Student: How does a nanobody grip a site made of small helical side chains, a strand with backbone groups to pair, and scattered arginines? The target is a DUF5615 domain-containing protein from a Flavobacteriales bacterium.

Target sequence: MKFLIDENLSDKLAAHLDADHPGTQHVKHLRLAAQPDAQLWELARQDGFVILTQDDDFVELSALHGAPPKVVHLAMGNHTTPEWLGIIRANAPAIASFAADPDARLLVLR

Starting nanobody: EVQLLESGGGLVQAGDSLRLSCAASGRTSSIYTMGWFRQAPGKEREFVAAINRSGGSTYYADSVKGRFTISRDNAKNTVYLQMNSLKPEDTAIYYCAAERKVLSSGNVVEVELAYWGQGTQVTVSS

Tutor: The starting design lays framework, CDR1 and CDR2 residues against the target's helical stretch from Arg89 to Ala94, while CDR3 pairs with the target's backbone from Arg105 to Arg110. Numbering is sequential along each chain, with no antibody scheme. All structures and binding changes here are computed predictions, not measurements.

Student: Is the mutant with tyrosine 32 to aspartate and arginine 100 to leucine a stronger binder?

Tutor: No, it is predicted to be weaker. In CDR1, Tyr32 rests on the target's Ala94, while CDR3's Arg100 has no steady partner. The mutant has no reliable placement, and neither substitution can be singled out.

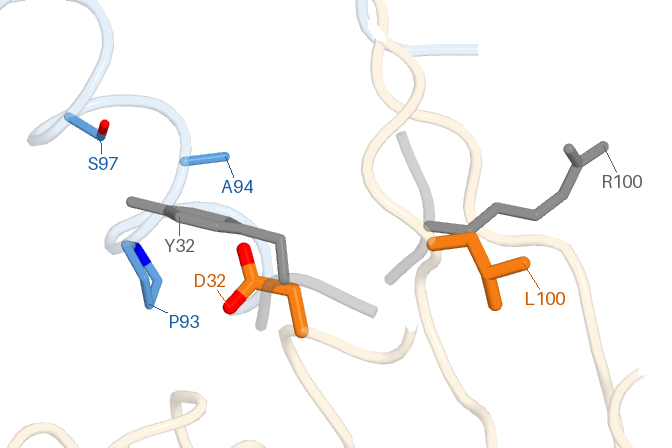
Tyrosine 32 to aspartate and arginine 100 to leucine near target Pro93, Ala94 and Ser97, with old side chains gray, new ones orange and target residues blue. Only one of the repeated predictions is pictured each time, with dashes for its possible hydrogen bonds; the description keeps to bonds found in a majority of the models.

Student: With glutamate 112 to asparagine, would the complex be more or less stable?

Tutor: Much less stable, as modelled. Glu112 in CDR3 lies against the target's Arg110, and with asparagine the docking becomes uncertain. The shorter, neutral side chain may suit that positive neighbour less.

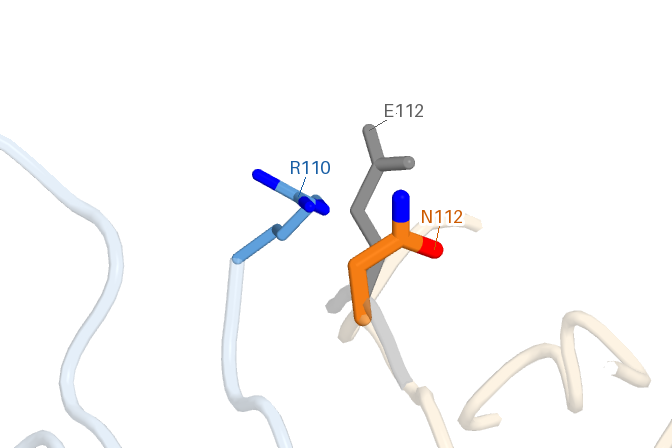
Glutamate 112 to asparagine beside target Arg110.

Student: Does valine 111 to glutamate outperform the running best?

Tutor: It is predicted to underperform badly. Val111 makes backbone hydrogen bonds with the target's Val108 and Arg110, and the mutant finds no convincing fit. Glutamate keeps those backbone groups, so its charged side chain is the likely trouble.

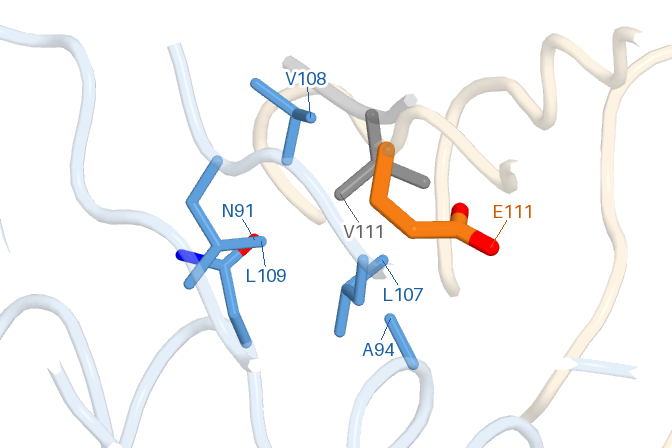
Valine 111 to glutamate near target Ala94, Leu107 and Leu109.

Student: Is tyrosine 59 to methionine, with glutamate 99 to leucine, favourable?

Tutor: Unfavourable, in the prediction. CDR2's Tyr59 covers the target's Ala92 and Pro93, while CDR3's Glu99 only grazes target Asn91 and Ala94. The mutant's position is unresolved; losing the ring may matter, but the substitutions come together.

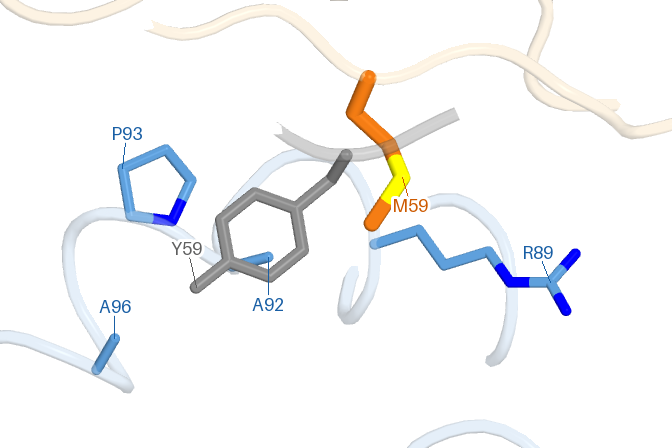
Tyrosine 59 to methionine near target Ala92 and Pro93.

Student: Tyrosine 32 to valine plus valine 108 to leucine: good or bad for binding?

Tutor: Bad; predicted binding drops sharply. The binder's Tyr32 and Val108 sit on the target's Ala94 and Leu106, respectively, and no dependable arrangement survives. Both replacements are hydrophobic, so shape could be the issue at either position.

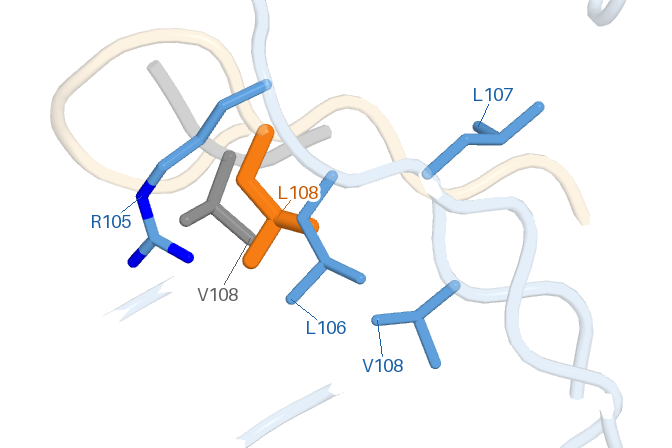
Valine 108 to leucine near target Leu106, with the mutant laid onto the earlier design's pose.

Student: Is the isoleucine 51 to valine version a better binder than the running best?

Tutor: No, they are predicted to be on par. Ile51 in CDR2 just brushes the target's Pro93, and valine has no lasting contact. Removing one methyl group apparently costs little.

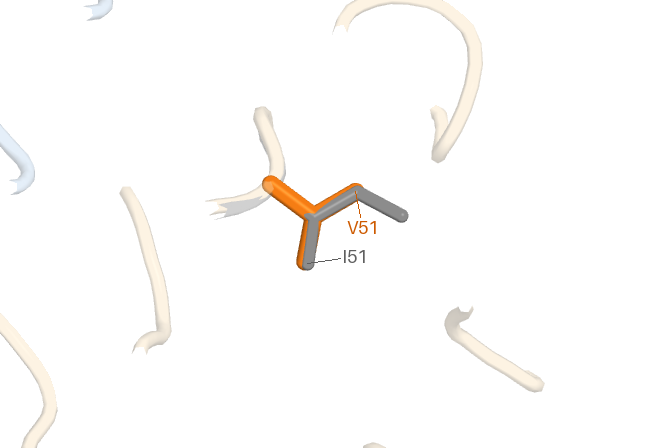
Isoleucine 51 to valine, with the old binder laid onto the new pose and no target residue close enough to draw.

Student: Does glutamate 112 to proline bind more strongly?

Tutor: No, far more weakly by prediction. Glutamate's contact with target Arg110 gives way to an uncertain complex. Like asparagine, proline removes the charge, and it also constrains the backbone.

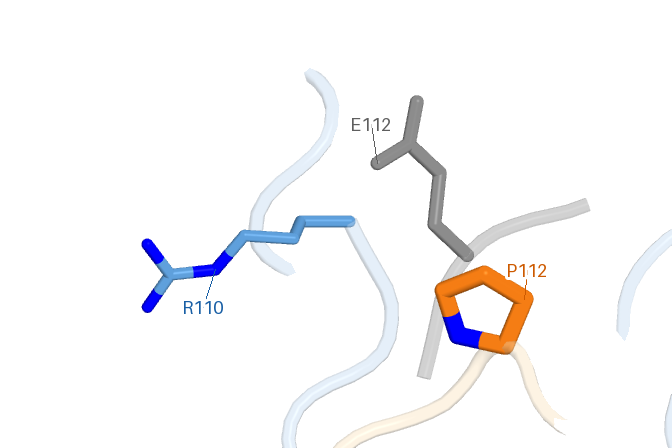
Glutamate 112 to proline beside target Arg110.

Student: Would tyrosine 32 to tryptophan make the complex more or less stable?

Tutor: About equally stable, as computed. Tryptophan only skims the target's Ala94, where tyrosine packs, and the binder's Ala50 leaves target Pro93. The larger ring is tolerated but adds nothing, so the start remains the running best.

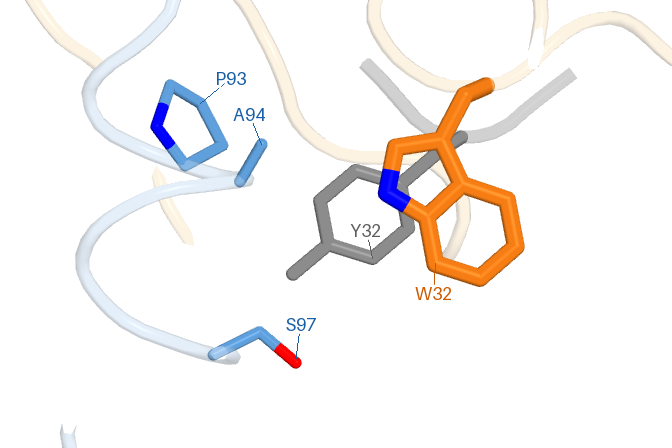
Tyrosine 32 to tryptophan near target Pro93, Ala94 and Ser97.

Student: Is it fair to say that tyrosine 59 to aspartate, with asparagine 107 to lysine, outperforms it?

Tutor: No, the prediction puts it far behind. Besides Tyr59's ring, this removes CDR3's Asn107, which packs on target Ala104 and Arg105, hydrogen-bonds to Arg105, and pairs backbones with Arg105 and Leu106. No trustworthy pose emerges. Lysine might repel the arginine, but its effect isn't isolated.

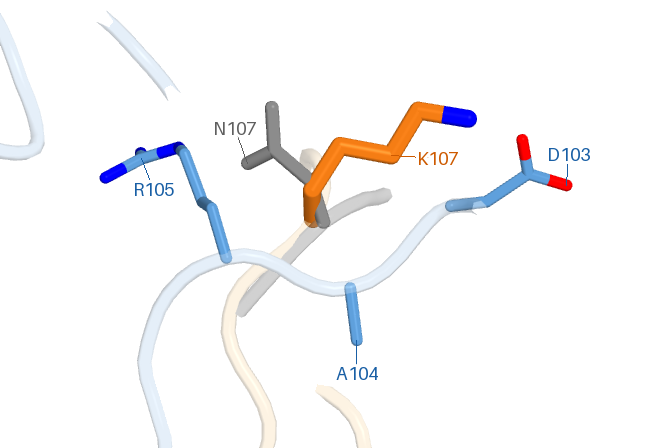
Asparagine 107 to lysine near target Asp103, Ala104 and Arg105.

Student: Is asparagine 107 to glycine, with leucine 113 to isoleucine, a favourable change?

Tutor: Yes, it is predicted to be favourable, and both carry forward. Glycine gives up asparagine's side-chain contacts but keeps the backbone bonds to target Arg105 and Leu106. CDR3's Ile113, like leucine, lightly touches target Ala90 and Arg110, and adds Asn91.

The binder's Gly106 gains a backbone hydrogen bond to target Arg105, Val111 packs on target Leu109, and Phe47 reaches target Gly86. The binder's Phe37 and Ala50 lose their packing on the helix. CDR3 may settle more snugly, though neither substitution can take the credit alone.

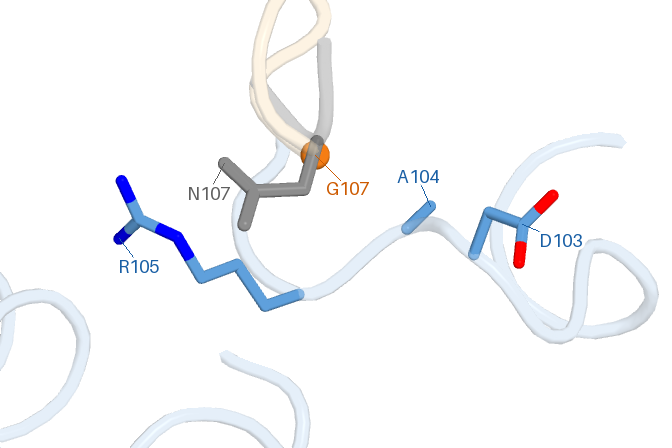
Asparagine 107 to glycine near target Asp103, Ala104 and Arg105.

Student: Asparagine 52 to serine: good idea or bad?

Tutor: Good; predicted affinity rises, and this becomes the running best. Both side chains at this CDR2 position pack on the target's Pro93, so the contacts don't explain the gain.

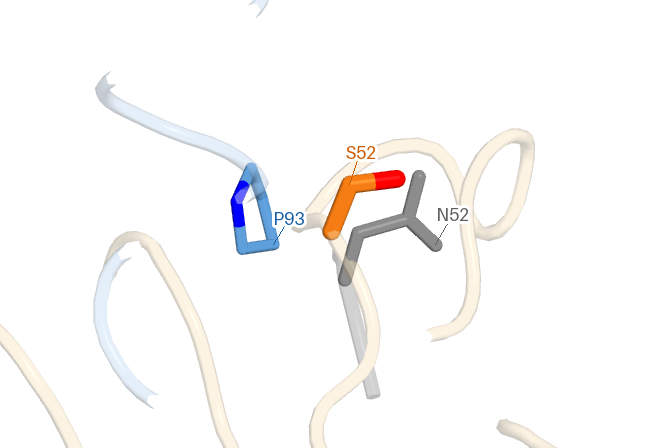
Asparagine 52 to serine beside target Pro93.

Student: Is the threonine 33 to lysine version a better binder?

Tutor: No, it is expected to be much poorer. Thr33 in CDR1 sits against the target's Pro93, and with lysine the binder cannot be placed with confidence. A long, positive side chain may fit poorly so close to the helix.

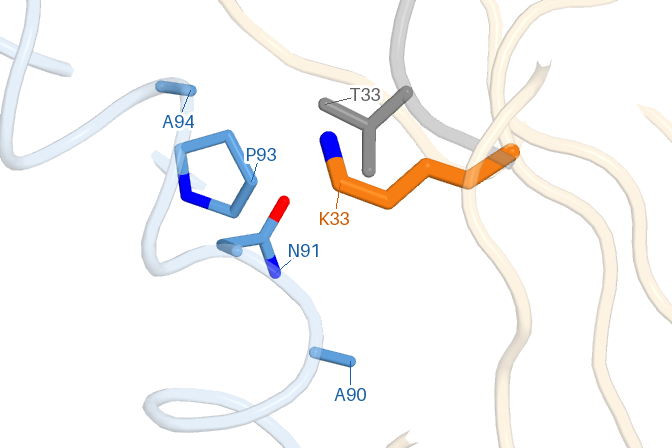
Threonine 33 to lysine near target Pro93 and Ala94.

Student: Is threonine 33 to aspartate a stronger binder?

Tutor: Yes, far stronger in the prediction, and it is carried forward. Aspartate keeps the packing on target Pro93. The binder's Ala50 returns to that proline, while Ser52 leaves it and Tyr32 leaves target Ala94. Framework Glu44 also moves away from the target's Glu83, possibly easing repulsion. The position seems to prefer short and acidic to long and basic, though Asp33 forms no salt bridge.

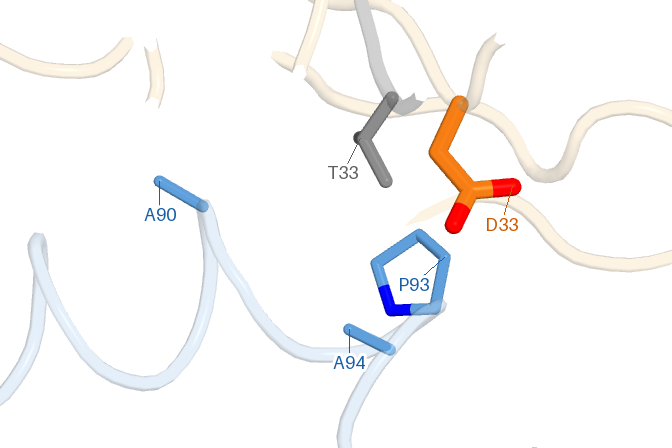
Threonine 33 to aspartate near target Ala90, Pro93 and Ala94.

Student: If isoleucine 51 to alanine goes in, is the complex more or less stable?

Tutor: Much less stable, as modelled. Either residue makes only glancing contact with target Pro93. The binder's Ser52 replaces Ala50 on that proline, Asp33 gains a hydrogen bond to the backbone of target Ala94, and Glu44 again approaches target Glu83. Position 51 usually faces a nanobody's core, so valine may supply support that alanine cannot.

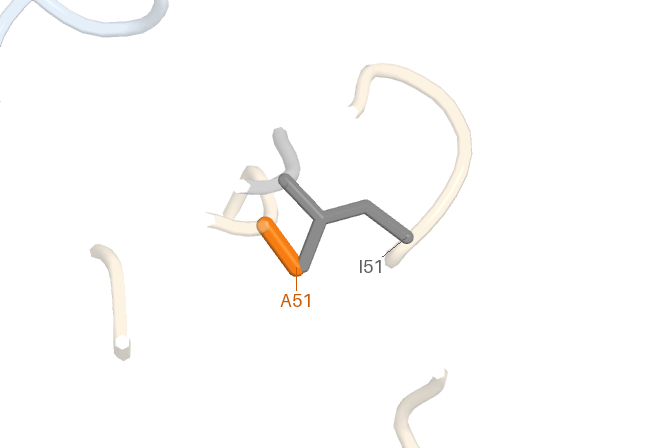
Isoleucine 51 to alanine, with no target residue close enough to draw.

Student: Does valine 111 to glutamate outperform the present running best?

Tutor: No, predicted binding again falls steeply. Val111 now packs on the target's Ala94, Leu107 and Leu109 besides pairing backbones, and the mutant has no credible docking. Burying a charge among those nonpolar groups is probably costly.

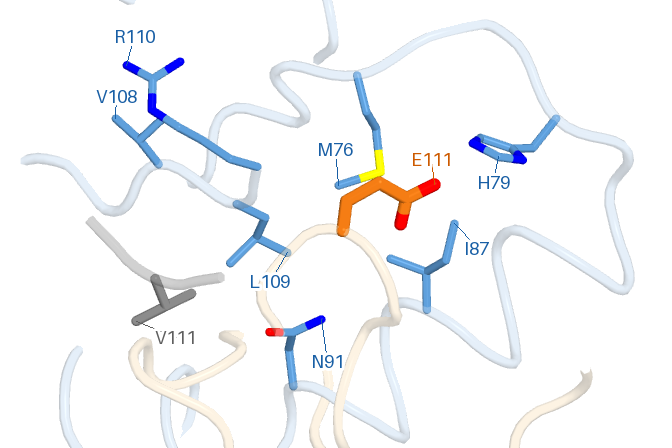
Valine 111 to glutamate near target Val108, Leu109 and Arg110, with the mutant laid onto the earlier design's pose.

Student: Is tyrosine 59 to aspartate favourable by itself?

Tutor: It is predicted to be strongly unfavourable. Aspartate holds neither of tyrosine's target partners, Ala92 and Pro93, and the binder shifts. Its Asp33 and Ala50 come off Pro93, and Val111 comes off target Ala94. The ring appears to seat the wider interface.

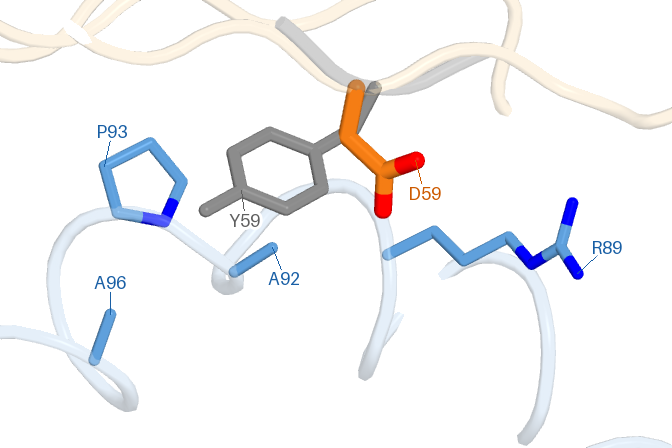
Tyrosine 59 to aspartate near target Arg89, Ala92 and Pro93.

Student: And tyrosine 59 to glutamine: good or bad?

Tutor: Bad; computed binding drops a long way. With the ring gone from target Ala92 and Pro93, the pose is in doubt. Glutamine is neutral, which suggests that aspartate's problem goes beyond charge: proline packs well against a flat aromatic face.

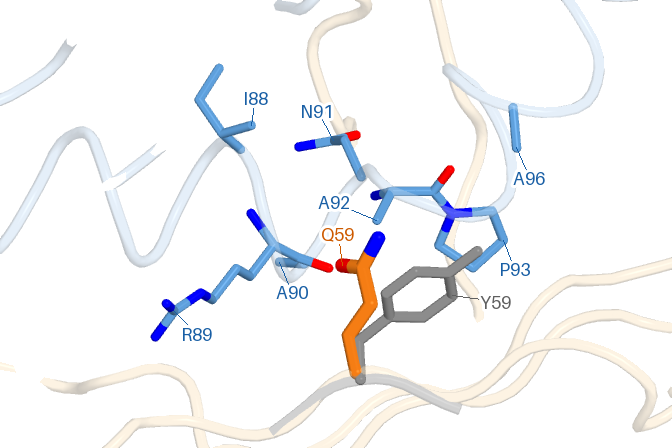
Tyrosine 59 to glutamine near target Ala92 and Pro93, with the mutant laid onto the earlier design's pose.

Student: Is the glutamate 99 to aspartate version better than the running best?

Tutor: No, the prediction has them level, so glutamate stays. It only grazes target Ala90, Asn91 and Ala94, and the shorter aspartate keeps no steady contact. The binder's Glu44 nears target Glu83 again without an evident penalty, so that repulsion alone seems not to be decisive.

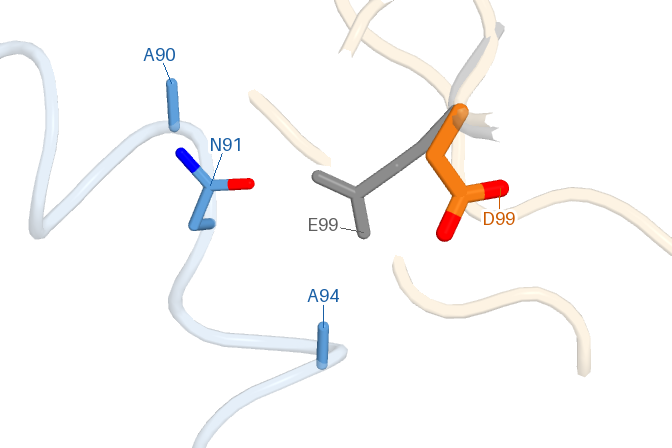
Glutamate 99 to aspartate near target Ala90, Asn91 and Ala94.

Student: Which design is best overall?

Tutor: The one with Asp33, Ser52, Gly107 and Ile113. It is predicted to bind far better than the start, with a confidently modelled interface.

Final nanobody: EVQLLESGGGLVQAGDSLRLSCAASGRTSSIYDMGWFRQAPGKEREFVAAISRSGGSTYYADSVKGRFTISRDNAKNTVYLQMNSLKPEDTAIYYCAAERKVLSSGGVVEVEIAYWGQGTQVTVSS

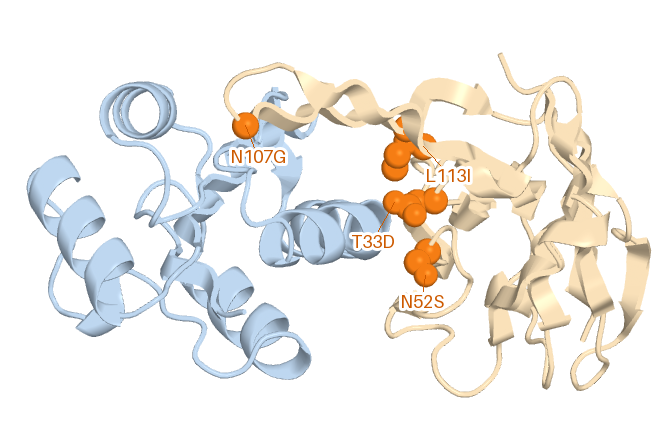
The whole final complex, with the target pale blue, the binder pale orange and side chains that differ from the start as orange spheres.

Student: So what does this target want from a binder?

Tutor: The predictions favour covering both the helix and the strand. Around target Pro93, they favour the binder's aromatic Tyr59, a short acidic Asp33 and a small Ser52, backed by a branched hydrophobic residue at 51. Framework Phe37 and Phe47 pack on target Ala90, and Asp62 forms a salt bridge with target Arg89, though no mutant tests these.

Along the strand, they favour backbone pairing through the binder's Gly107, Val109 and Val111, with Gly107 supported only together with Ile113. The binder's 111 should stay nonpolar, and its Glu110 and Glu112 place acidic groups by target Arg110. They argue against lysine at 33, alanine at 51, losing the ring at 59, glutamate at 111, and asparagine or proline at 112.